# Side-chain swaps in a minibinder against stress response protein NhaX

The surface of stress response protein NhaX covered by the binder consisted of a strand near the target's C-terminus and the helices and loops beside it. The binder was a 75-residue miniprotein with four strands and a helix. All structures were computer models of the two proteins together, and all binding outcomes were predicted from them, not measured.

Target sequence: MYKSILLAADGSENSMRAAEETLNFINENTEVTILNVIDPADAKNDVLHSGPAESTVHKRKEKLSKIIEVYEKNNIPYKVHYEQGTPNETVVSFANKGTFQLVVLGSRGLNSLQEMVMGSVSHKVAKRSEIPVMIVK

Starting binder sequence: MEIEIKKAKAVLIAKNDKGEGLVGVEYMDKPDAEMFFKFTPEQFSLYYPEIVKAVREWAKENGVKIKFDVEDYND

Here is the predicted structure of the unmutated complex.
Amino acid sequence: MYKSILLAADGSENSMRAAEETLNFINENTEVTILNVIDPADAKNDVLHSGPAESTVHKRKEKLSKIIEVYEKNNIPYKVHYEQGTPNETVVSFANKGTFQLVVLGSRGLNSLQEMVMGSVSHKVAKRSEIPVMIVK
Amino acid sequence: MEIEIKKAKAVLIAKNDKGEGLVGVEYMDKPDAEMFFKFTPEQFSLYYPEIVKAVREWAKENGVKIKFDVEDYND
Repeated sequence: MYKSILLAADGSENSMRAAEETLNFINENTEVTILNVIDPADAKNDVLHSGPAESTVHKRKEKLSKIIEVYEKNNIPYKVHYEQGTPNETVVSFANKGTFQLVVLGSRGLNSLQEMVMGSVSHKVAKRSEIPVMIVK
Repeated sequence: MEIEIKKAKAVLIAKNDKGEGLVGVEYMDKPDAEMFFKFTPEQFSLYYPEIVKAVREWAKENGVKIKFDVEDYND
């Protein structure tokens, strides 16, 4: 049974499916840390078109709202963490520095084990993480 | 976390040029998810024969074809 897991989530349908899959193996004693990575290139474009960095965090929170609702409805302790950086590198760095037992992230894949050889973004996390990684398709 | 090979429907074994191992597993009861376990070069050298033995026995018992080729992977 997991006590602490890391969910890498951007609010996409892929990350929503990953969040829903965690409910099959966690409970009220599991804390989920939801990590949203802010790519500097995307953040610069957001500021140029939308305004300051505070506005960017607000938009990110709205994107994550459905994922947050999943954990709230199921009484799962959670916290949300925002980090700037390259997505796969930031997820790996955060996972390897923390005390998590599992990293969970979503991916689009038809045959995900074969895609490990192809070097997809999600599989780059699996190749570098010091803790187990679950990729949800 | 332990690798539950007996529940697997597919297993991938890979190694990089540093000798680090990566084992990927798809489980029958989690059809939309894959698990990945990374091993140091020392761990991989130590555990590889037992992993292969367990996978071969499991595949024989379940009539499952398993990909045994150690794939190269790059970081």

At the start, the binder's third strand paired with the target's strand through backbone hydrogen bonds from E34 to target I135 and from F36 to target V133. Its other strands reached target L113, M116, V117 and K127. Each trial was made from, and compared with, the best design so far, called the reference. All swaps were in the binder.

## The paired strand and the sheet beside it

Trial 1 combined E34D and F36P, which, put simply, were predicted to make the binder stick far less tightly. E34 had hydrogen-bonded to target S112, L113 and H123, and F36 had nestled among target L113, M116, H123, A126 and I135. The variant could not be placed reliably on the target. Proline lacks both an aromatic ring and the backbone NH used in strand pairing, and aspartate has less reach than glutamate, so either swap could have been responsible.

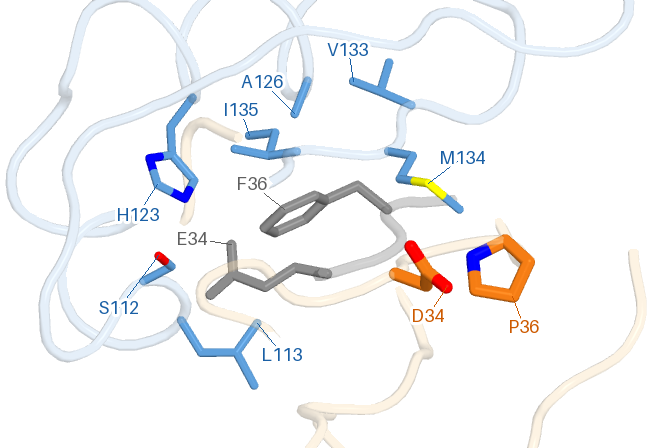
F36P and E34D laid onto the reference pose, with old side chains gray, new ones orange, and target residues including L113, H123 and I135 blue. Here and below, any dashes link polar atoms that lie close in one sampled model; the text counts only contacts that most of the models share.

For the L12F and A33T variant in trial 2, binding was expected to be on par with the reference's. Position 12 kept its contact with target L113 and exchanged target M116 for Q114. A33 had rested against target M134, whereas threonine only grazed it and its neighbors. Neither swap was kept.

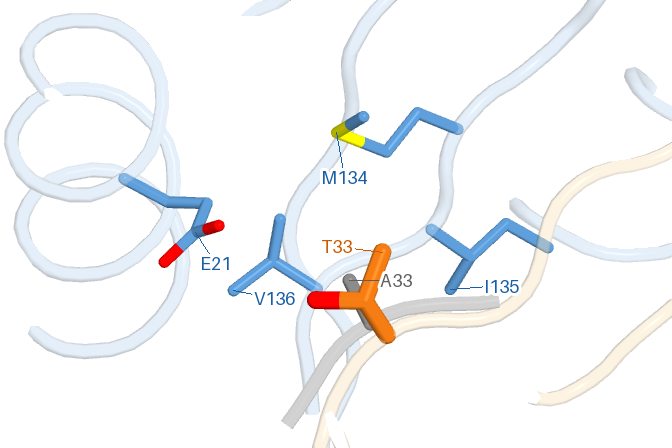
A33T beside target E21, M134, I135 and V136.

As for E26R and K38R in trial 3, predicted binding was essentially unaffected. Position 26 gave up its contact with target L113 and a salt bridge to target K137 for a hydrogen bond to the backbone of target N111. R38 preserved the hydrogen bond to the backbone of target K127 and now lay against target R128. Gains and losses may have canceled, and the reference stood.

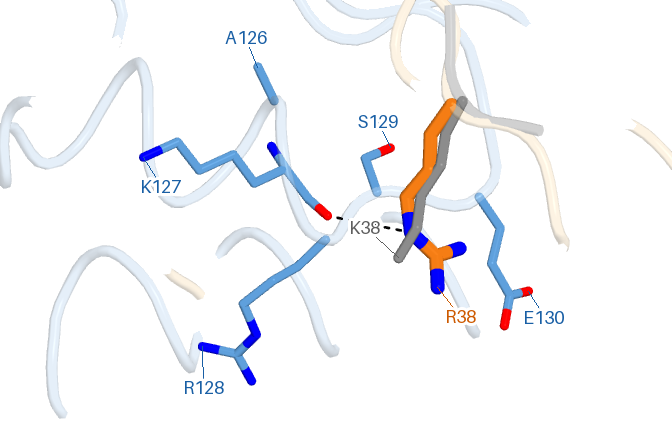
K38R beside target K127, R128 and S129.

In the G24D and E26L variant of trial 4, modeled recognition of the target was much poorer, and no dependable bound arrangement emerged. G24 had sat just within reach of target L113, so aspartate may have forced a charge against a hydrophobic side chain. Leucine at 26 also could not form the salt bridge to target K137.

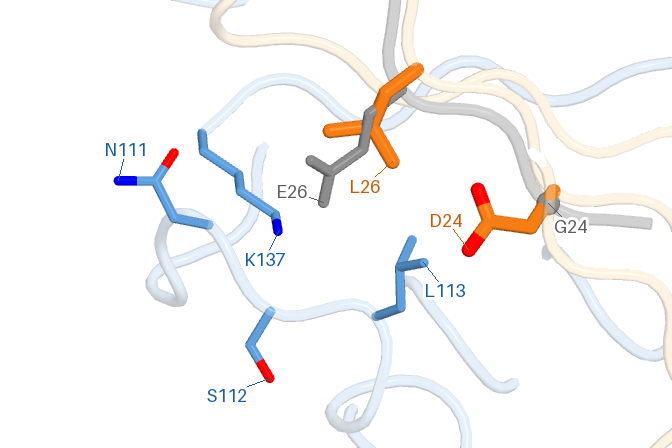
E26L and G24D with target N111, S112, L113 and K137.

## Along the third strand

Trial 5 examined D32N with K38R, and the result was a predicted gain over the reference. N32 retained the backbone hydrogen bond to target K137, and R38 again bonded to target K127 and leaned on target R128, while binder L22 lost touch with target K127. Because K38R had brought no net gain alongside E26R, the credit could not be assigned to arginine alone. Both swaps were carried forward.

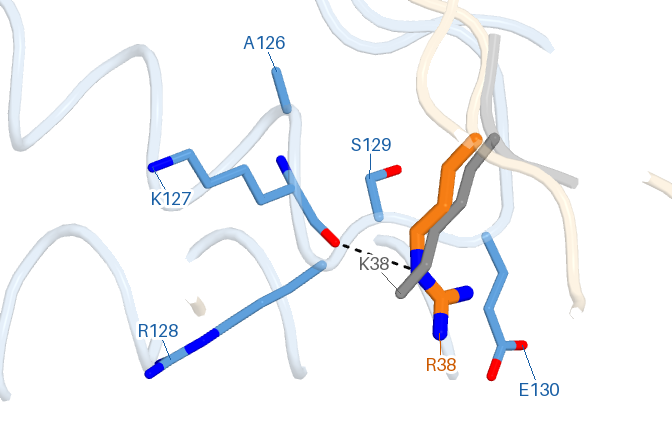
K38R with the target segment from A126 to E130.

In trial 6, R38K and Y73L were predicted to loosen the binder's hold. The restored lysine touched target R128 but made no hydrogen bond to target K127, and binder N74 lost its own bond to that residue. L73 still contacted target K127, as tyrosine had. Weaker anchoring there plausibly outweighed a bond gained between binder E34 and target H123.

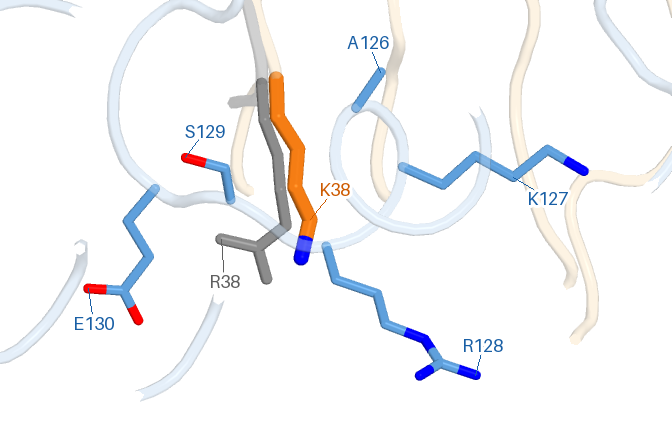
R38K near target K127 and R128.

For the E34I and F37S variant in trial 7, binding was expected to be weaker than the reference's. I34 kept the strand pairing and met target L110 and L113, but forfeited the salt bridge that E34 made to target K137 in this reference. S37 lost the ring's contact with target P132, and binder M35 came away from target L102. New contacts elsewhere apparently did not make up for these losses.

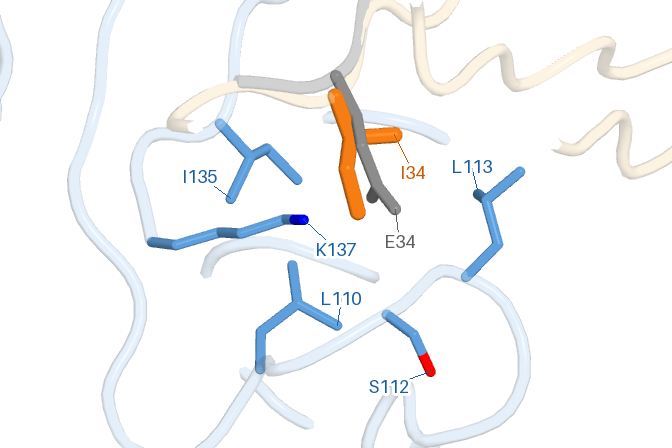
E34I among target L110, S112, L113, I135 and K137.

With A33E and F37L in trial 8, predicted binding suffered greatly. A33 had lain against target M134 and F37 against target P132, but the variant had no trustworthy placement. A long, charged side chain may have been a poor fit for alanine's close, nonpolar contact, although the loss of the ring at 37 could also have mattered.

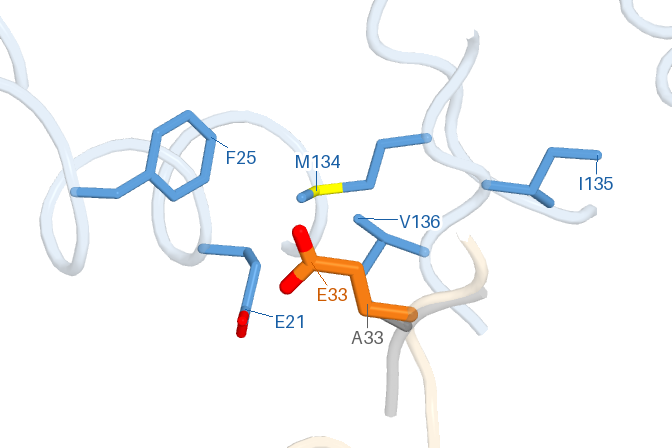
A33E laid onto the reference pose, near target E21, F25 and M134.

In the A33F and F37V variant of trial 9, computed recognition of the target was far poorer. F33 still contacted target M134 and V37 still contacted target P132, so the contacts did not explain the drop. Together, trials 7 to 9 suggested a preference for a small residue at 33, an aromatic one at 37, or both.

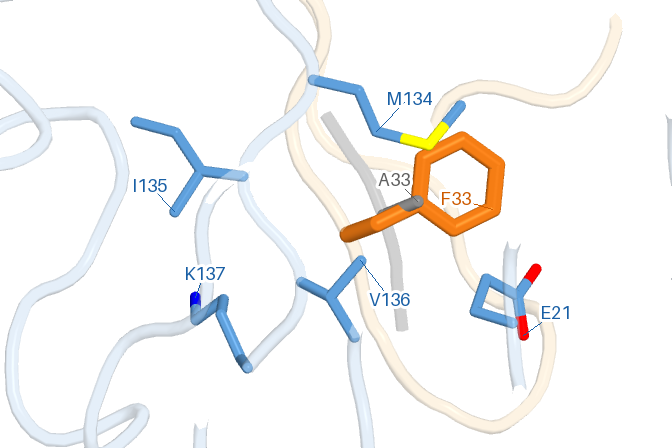
A33F beside target E21, M134 and V136.

Trial 10 tested E34Q with D69E and gave a predicted gain over the reference. Q34 kept the backbone pairing with target I135, and in place of the salt bridge to target K137 it gained a hydrogen bond to the backbone of target N111 and contact with target L113. Glutamine has glutamate's length but can donate hydrogen bonds, which may have suited this target loop. Position 69, previously out of contact, brushed target Q114. Binder L12 and L22 also gained contact with target V117, and L22 regained target K127. Both swaps entered the reference.

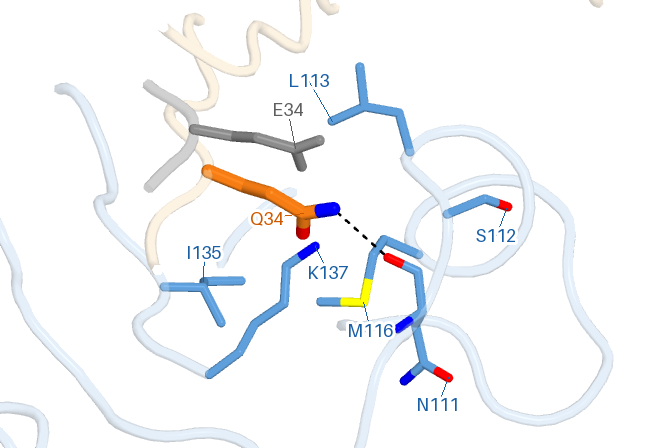
E34Q with target N111, L113, I135 and K137.

## The sheet face against the target helices

Put simply, L22K and E26D in trial 11 were predicted to make the binder stick less tightly. L22 had pressed against target V117 and K127, whereas lysine merely skimmed target M116, and binder R38 lost contact with target R128. D26 touched target L113 as glutamate had, so the charge introduced at a hydrophobic position, 22, was the likelier cause.

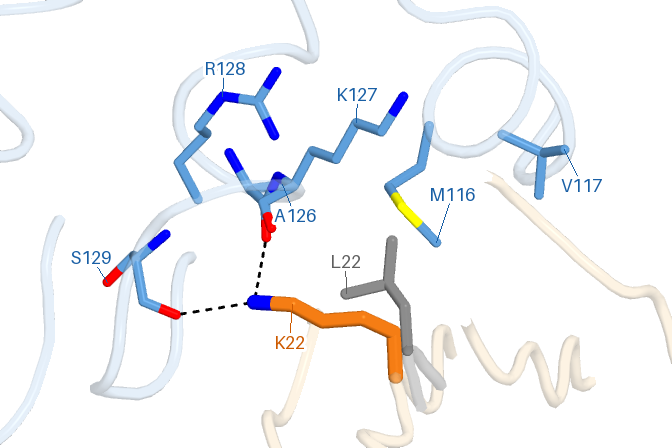
L22K near target M116, V117 and K127.

For the Q34D and R38F variant in trial 12, binding was expected to be far weaker than the reference's, and the model found no convincing complex. Aspartate could not donate glutamine's hydrogen bond to target N111, nor phenylalanine that of arginine to target K127. Both variants with aspartate at 34 had now fared very badly, though each carried a second swap.

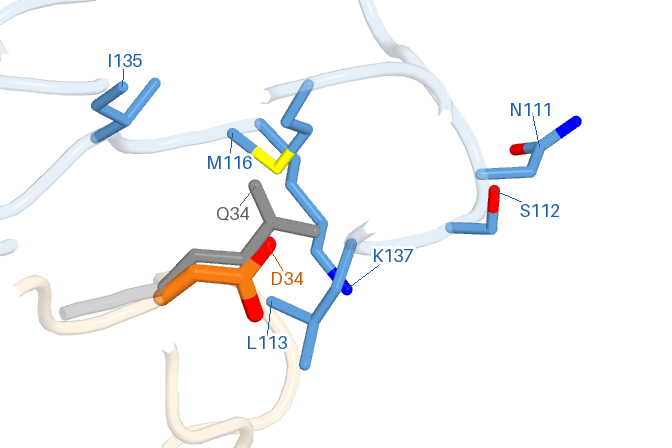
Q34D with target N111, S112, L113 and I135.

When G24M and R38S were combined in trial 13, predicted binding was about unchanged. M24 reached target M116, and S38 kept the hydrogen bond to target K127 without touching target R128. The binder shifted, so that L12 and L22 left target V117, L22 met target M116, and F36 met target H123. Position 24 thus appeared to accept a larger nonpolar residue, with some rearrangement. The swaps were not retained.

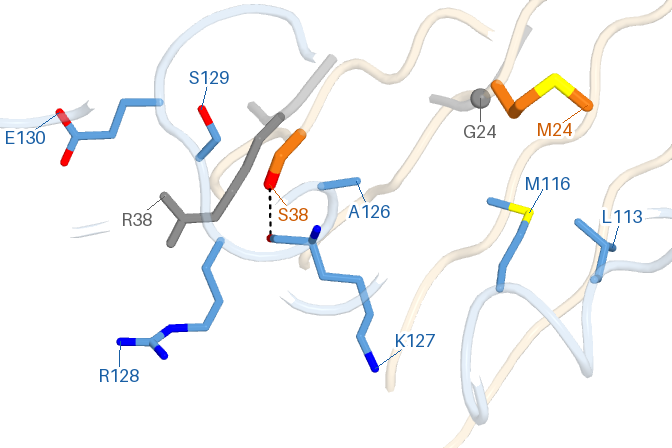
R38S and G24M with target L113, M116, K127 and R128.

In the V25E and K67Y variant of trial 14, modeled recognition was much poorer. V25 had lightly touched target L113 and K67 had hydrogen-bonded to target Q114, but the variant's position on the target was uncertain. Replacing a strand-favoring hydrophobic residue with a charge may have disturbed the binder's own sheet, though the loss of lysine could have contributed.

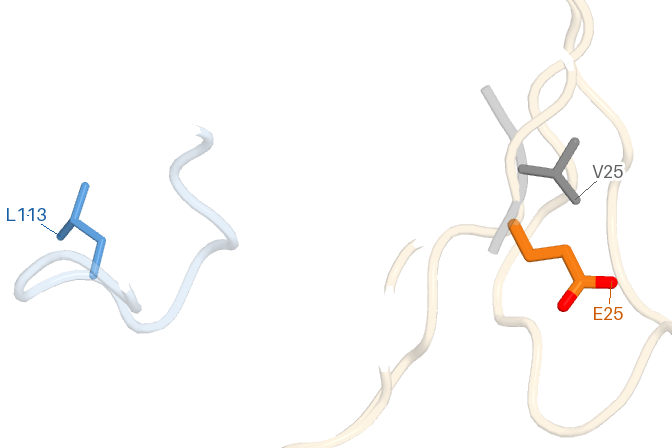
V25E near target L113.

Trial 15 examined S45E with E71I, and the outcome was a computed gain over the reference. Position 45, in the binder's helix, had no lasting target contact before or after. Position 71 lay against target M118 in both designs, and isoleucine was plausibly a better partner than glutamate for that nonpolar side chain. Binder F36 lost contact with target V117. Both swaps were carried forward, their separate effects unresolved.

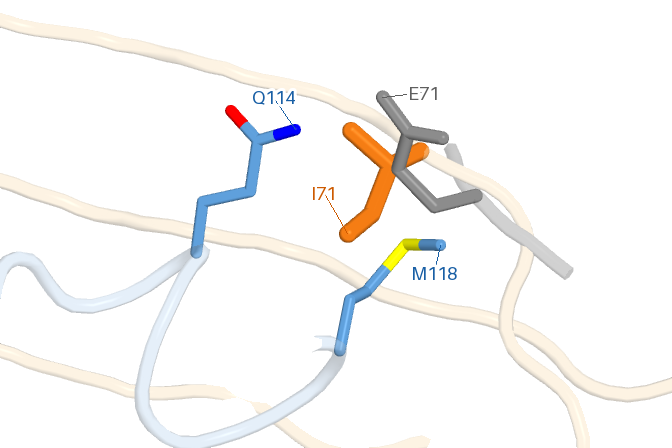
E71I beside target Q114 and M118.

## Around target L113

In trial 16, F36D and Y73A were predicted to make the binder hold far less tightly, and no reliable complex was obtained. F36 had occupied the hydrophobic patch of target L113, M116, A126 and I135, while Y73 had covered target V117 and K127. Burying a carboxylate in that patch would probably be costly, and alanine removed most of the side chain at 73.

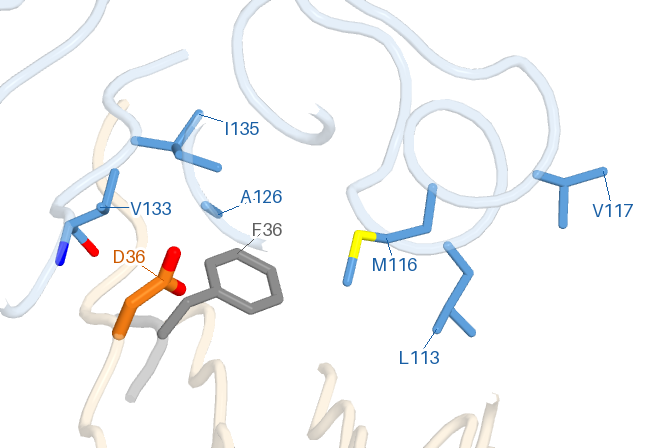
F36D among target L113, M116, A126, V133 and I135.

For the V25I and N62S variant in trial 17, binding was expected to be stronger than the reference's. I25 made only glancing contact with target L113, like valine, and position 62 had no steady target contact in either form. The interface contacts offered no explanation for the gain. Both swaps were kept.

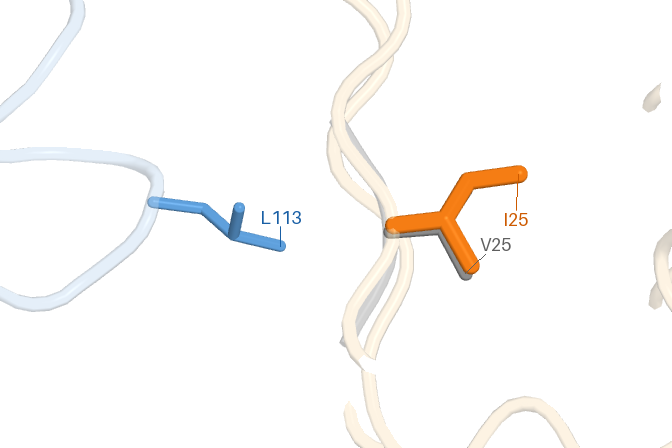
V25I near target L113.

As for E26D and V64E in trial 18, predicted binding was largely unaffected, and the reference stood. D26 maintained the contact with target L113, and loop position 64 stayed out of the interface. This tolerance of E26D supported the inference that L22K had caused the loss in trial 11.

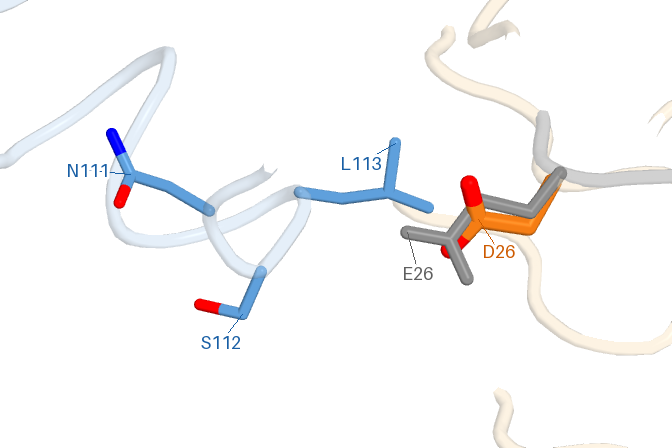
E26D beside target N111, S112 and L113.

In the E26M and F36Y variant of trial 19, predicted recognition was intact. M26 still touched target L113, and Y36 reproduced phenylalanine's hydrophobic contacts and backbone bond, suggesting that either ring fitted the patch. Binder I71 gained target V117, while L22 lost target V117 and K127, and Q34 lost its bond to target N111. Neither swap was adopted.

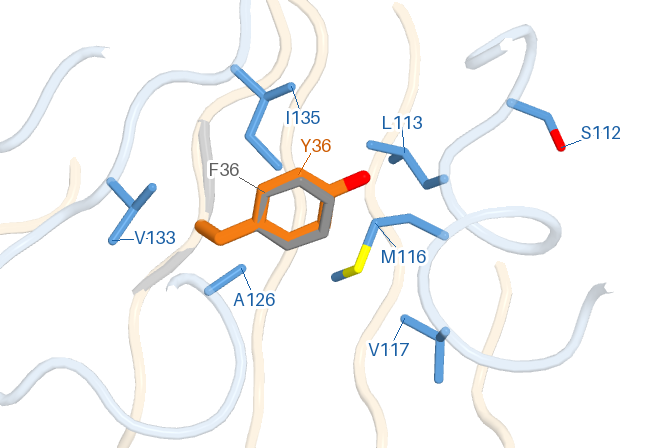
F36Y among target L113, M116, A126 and I135.

## The whole interface

The best design was that of trial 17, which carried V25I, D32N, E34Q, K38R, S45E, N62S, D69E and E71I. It was predicted to bind far better than the starting design, and its interface was modeled with confidence.

Final binder sequence: MEIEIKKAKAVLIAKNDKGEGLVGIEYMDKPNAQMFFRFTPEQFELYYPEIVKAVREWAKESGVKIKFEVIDYND

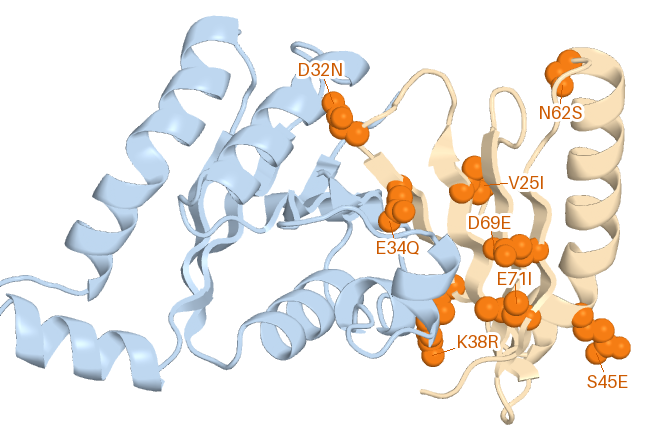
The final complex, with the target pale blue, the binder pale orange, and side chains that differ from the start as orange spheres.

The predictions favored a binder that paired its backbone with target V133, I135 and K137 through positions 36, 34 and 32. Side-chain preferences were inferences, since every trial changed two residues. Along the paired strand, the models favored a small residue at 33, glutamine at 34, phenylalanine or tyrosine at 36 in the hydrophobic patch, and phenylalanine at 37 against target P132. At 38 they favored a hydrogen bond to the backbone of target K127, supplied by arginine in the best design. Across the sheet and adjoining loop, nonpolar or aromatic residues at 12, 22, 71 and 73 suited target L113, V117, M118 and K127, with a branched hydrophobic residue at 25 and considerable freedom at 26.

The predictions disfavored variants with proline or aspartate at 36, aspartate at 34, large residues at 33, non-aromatic residues at 37 or 73, lysine at 22, or acidic residues at 24 or 25.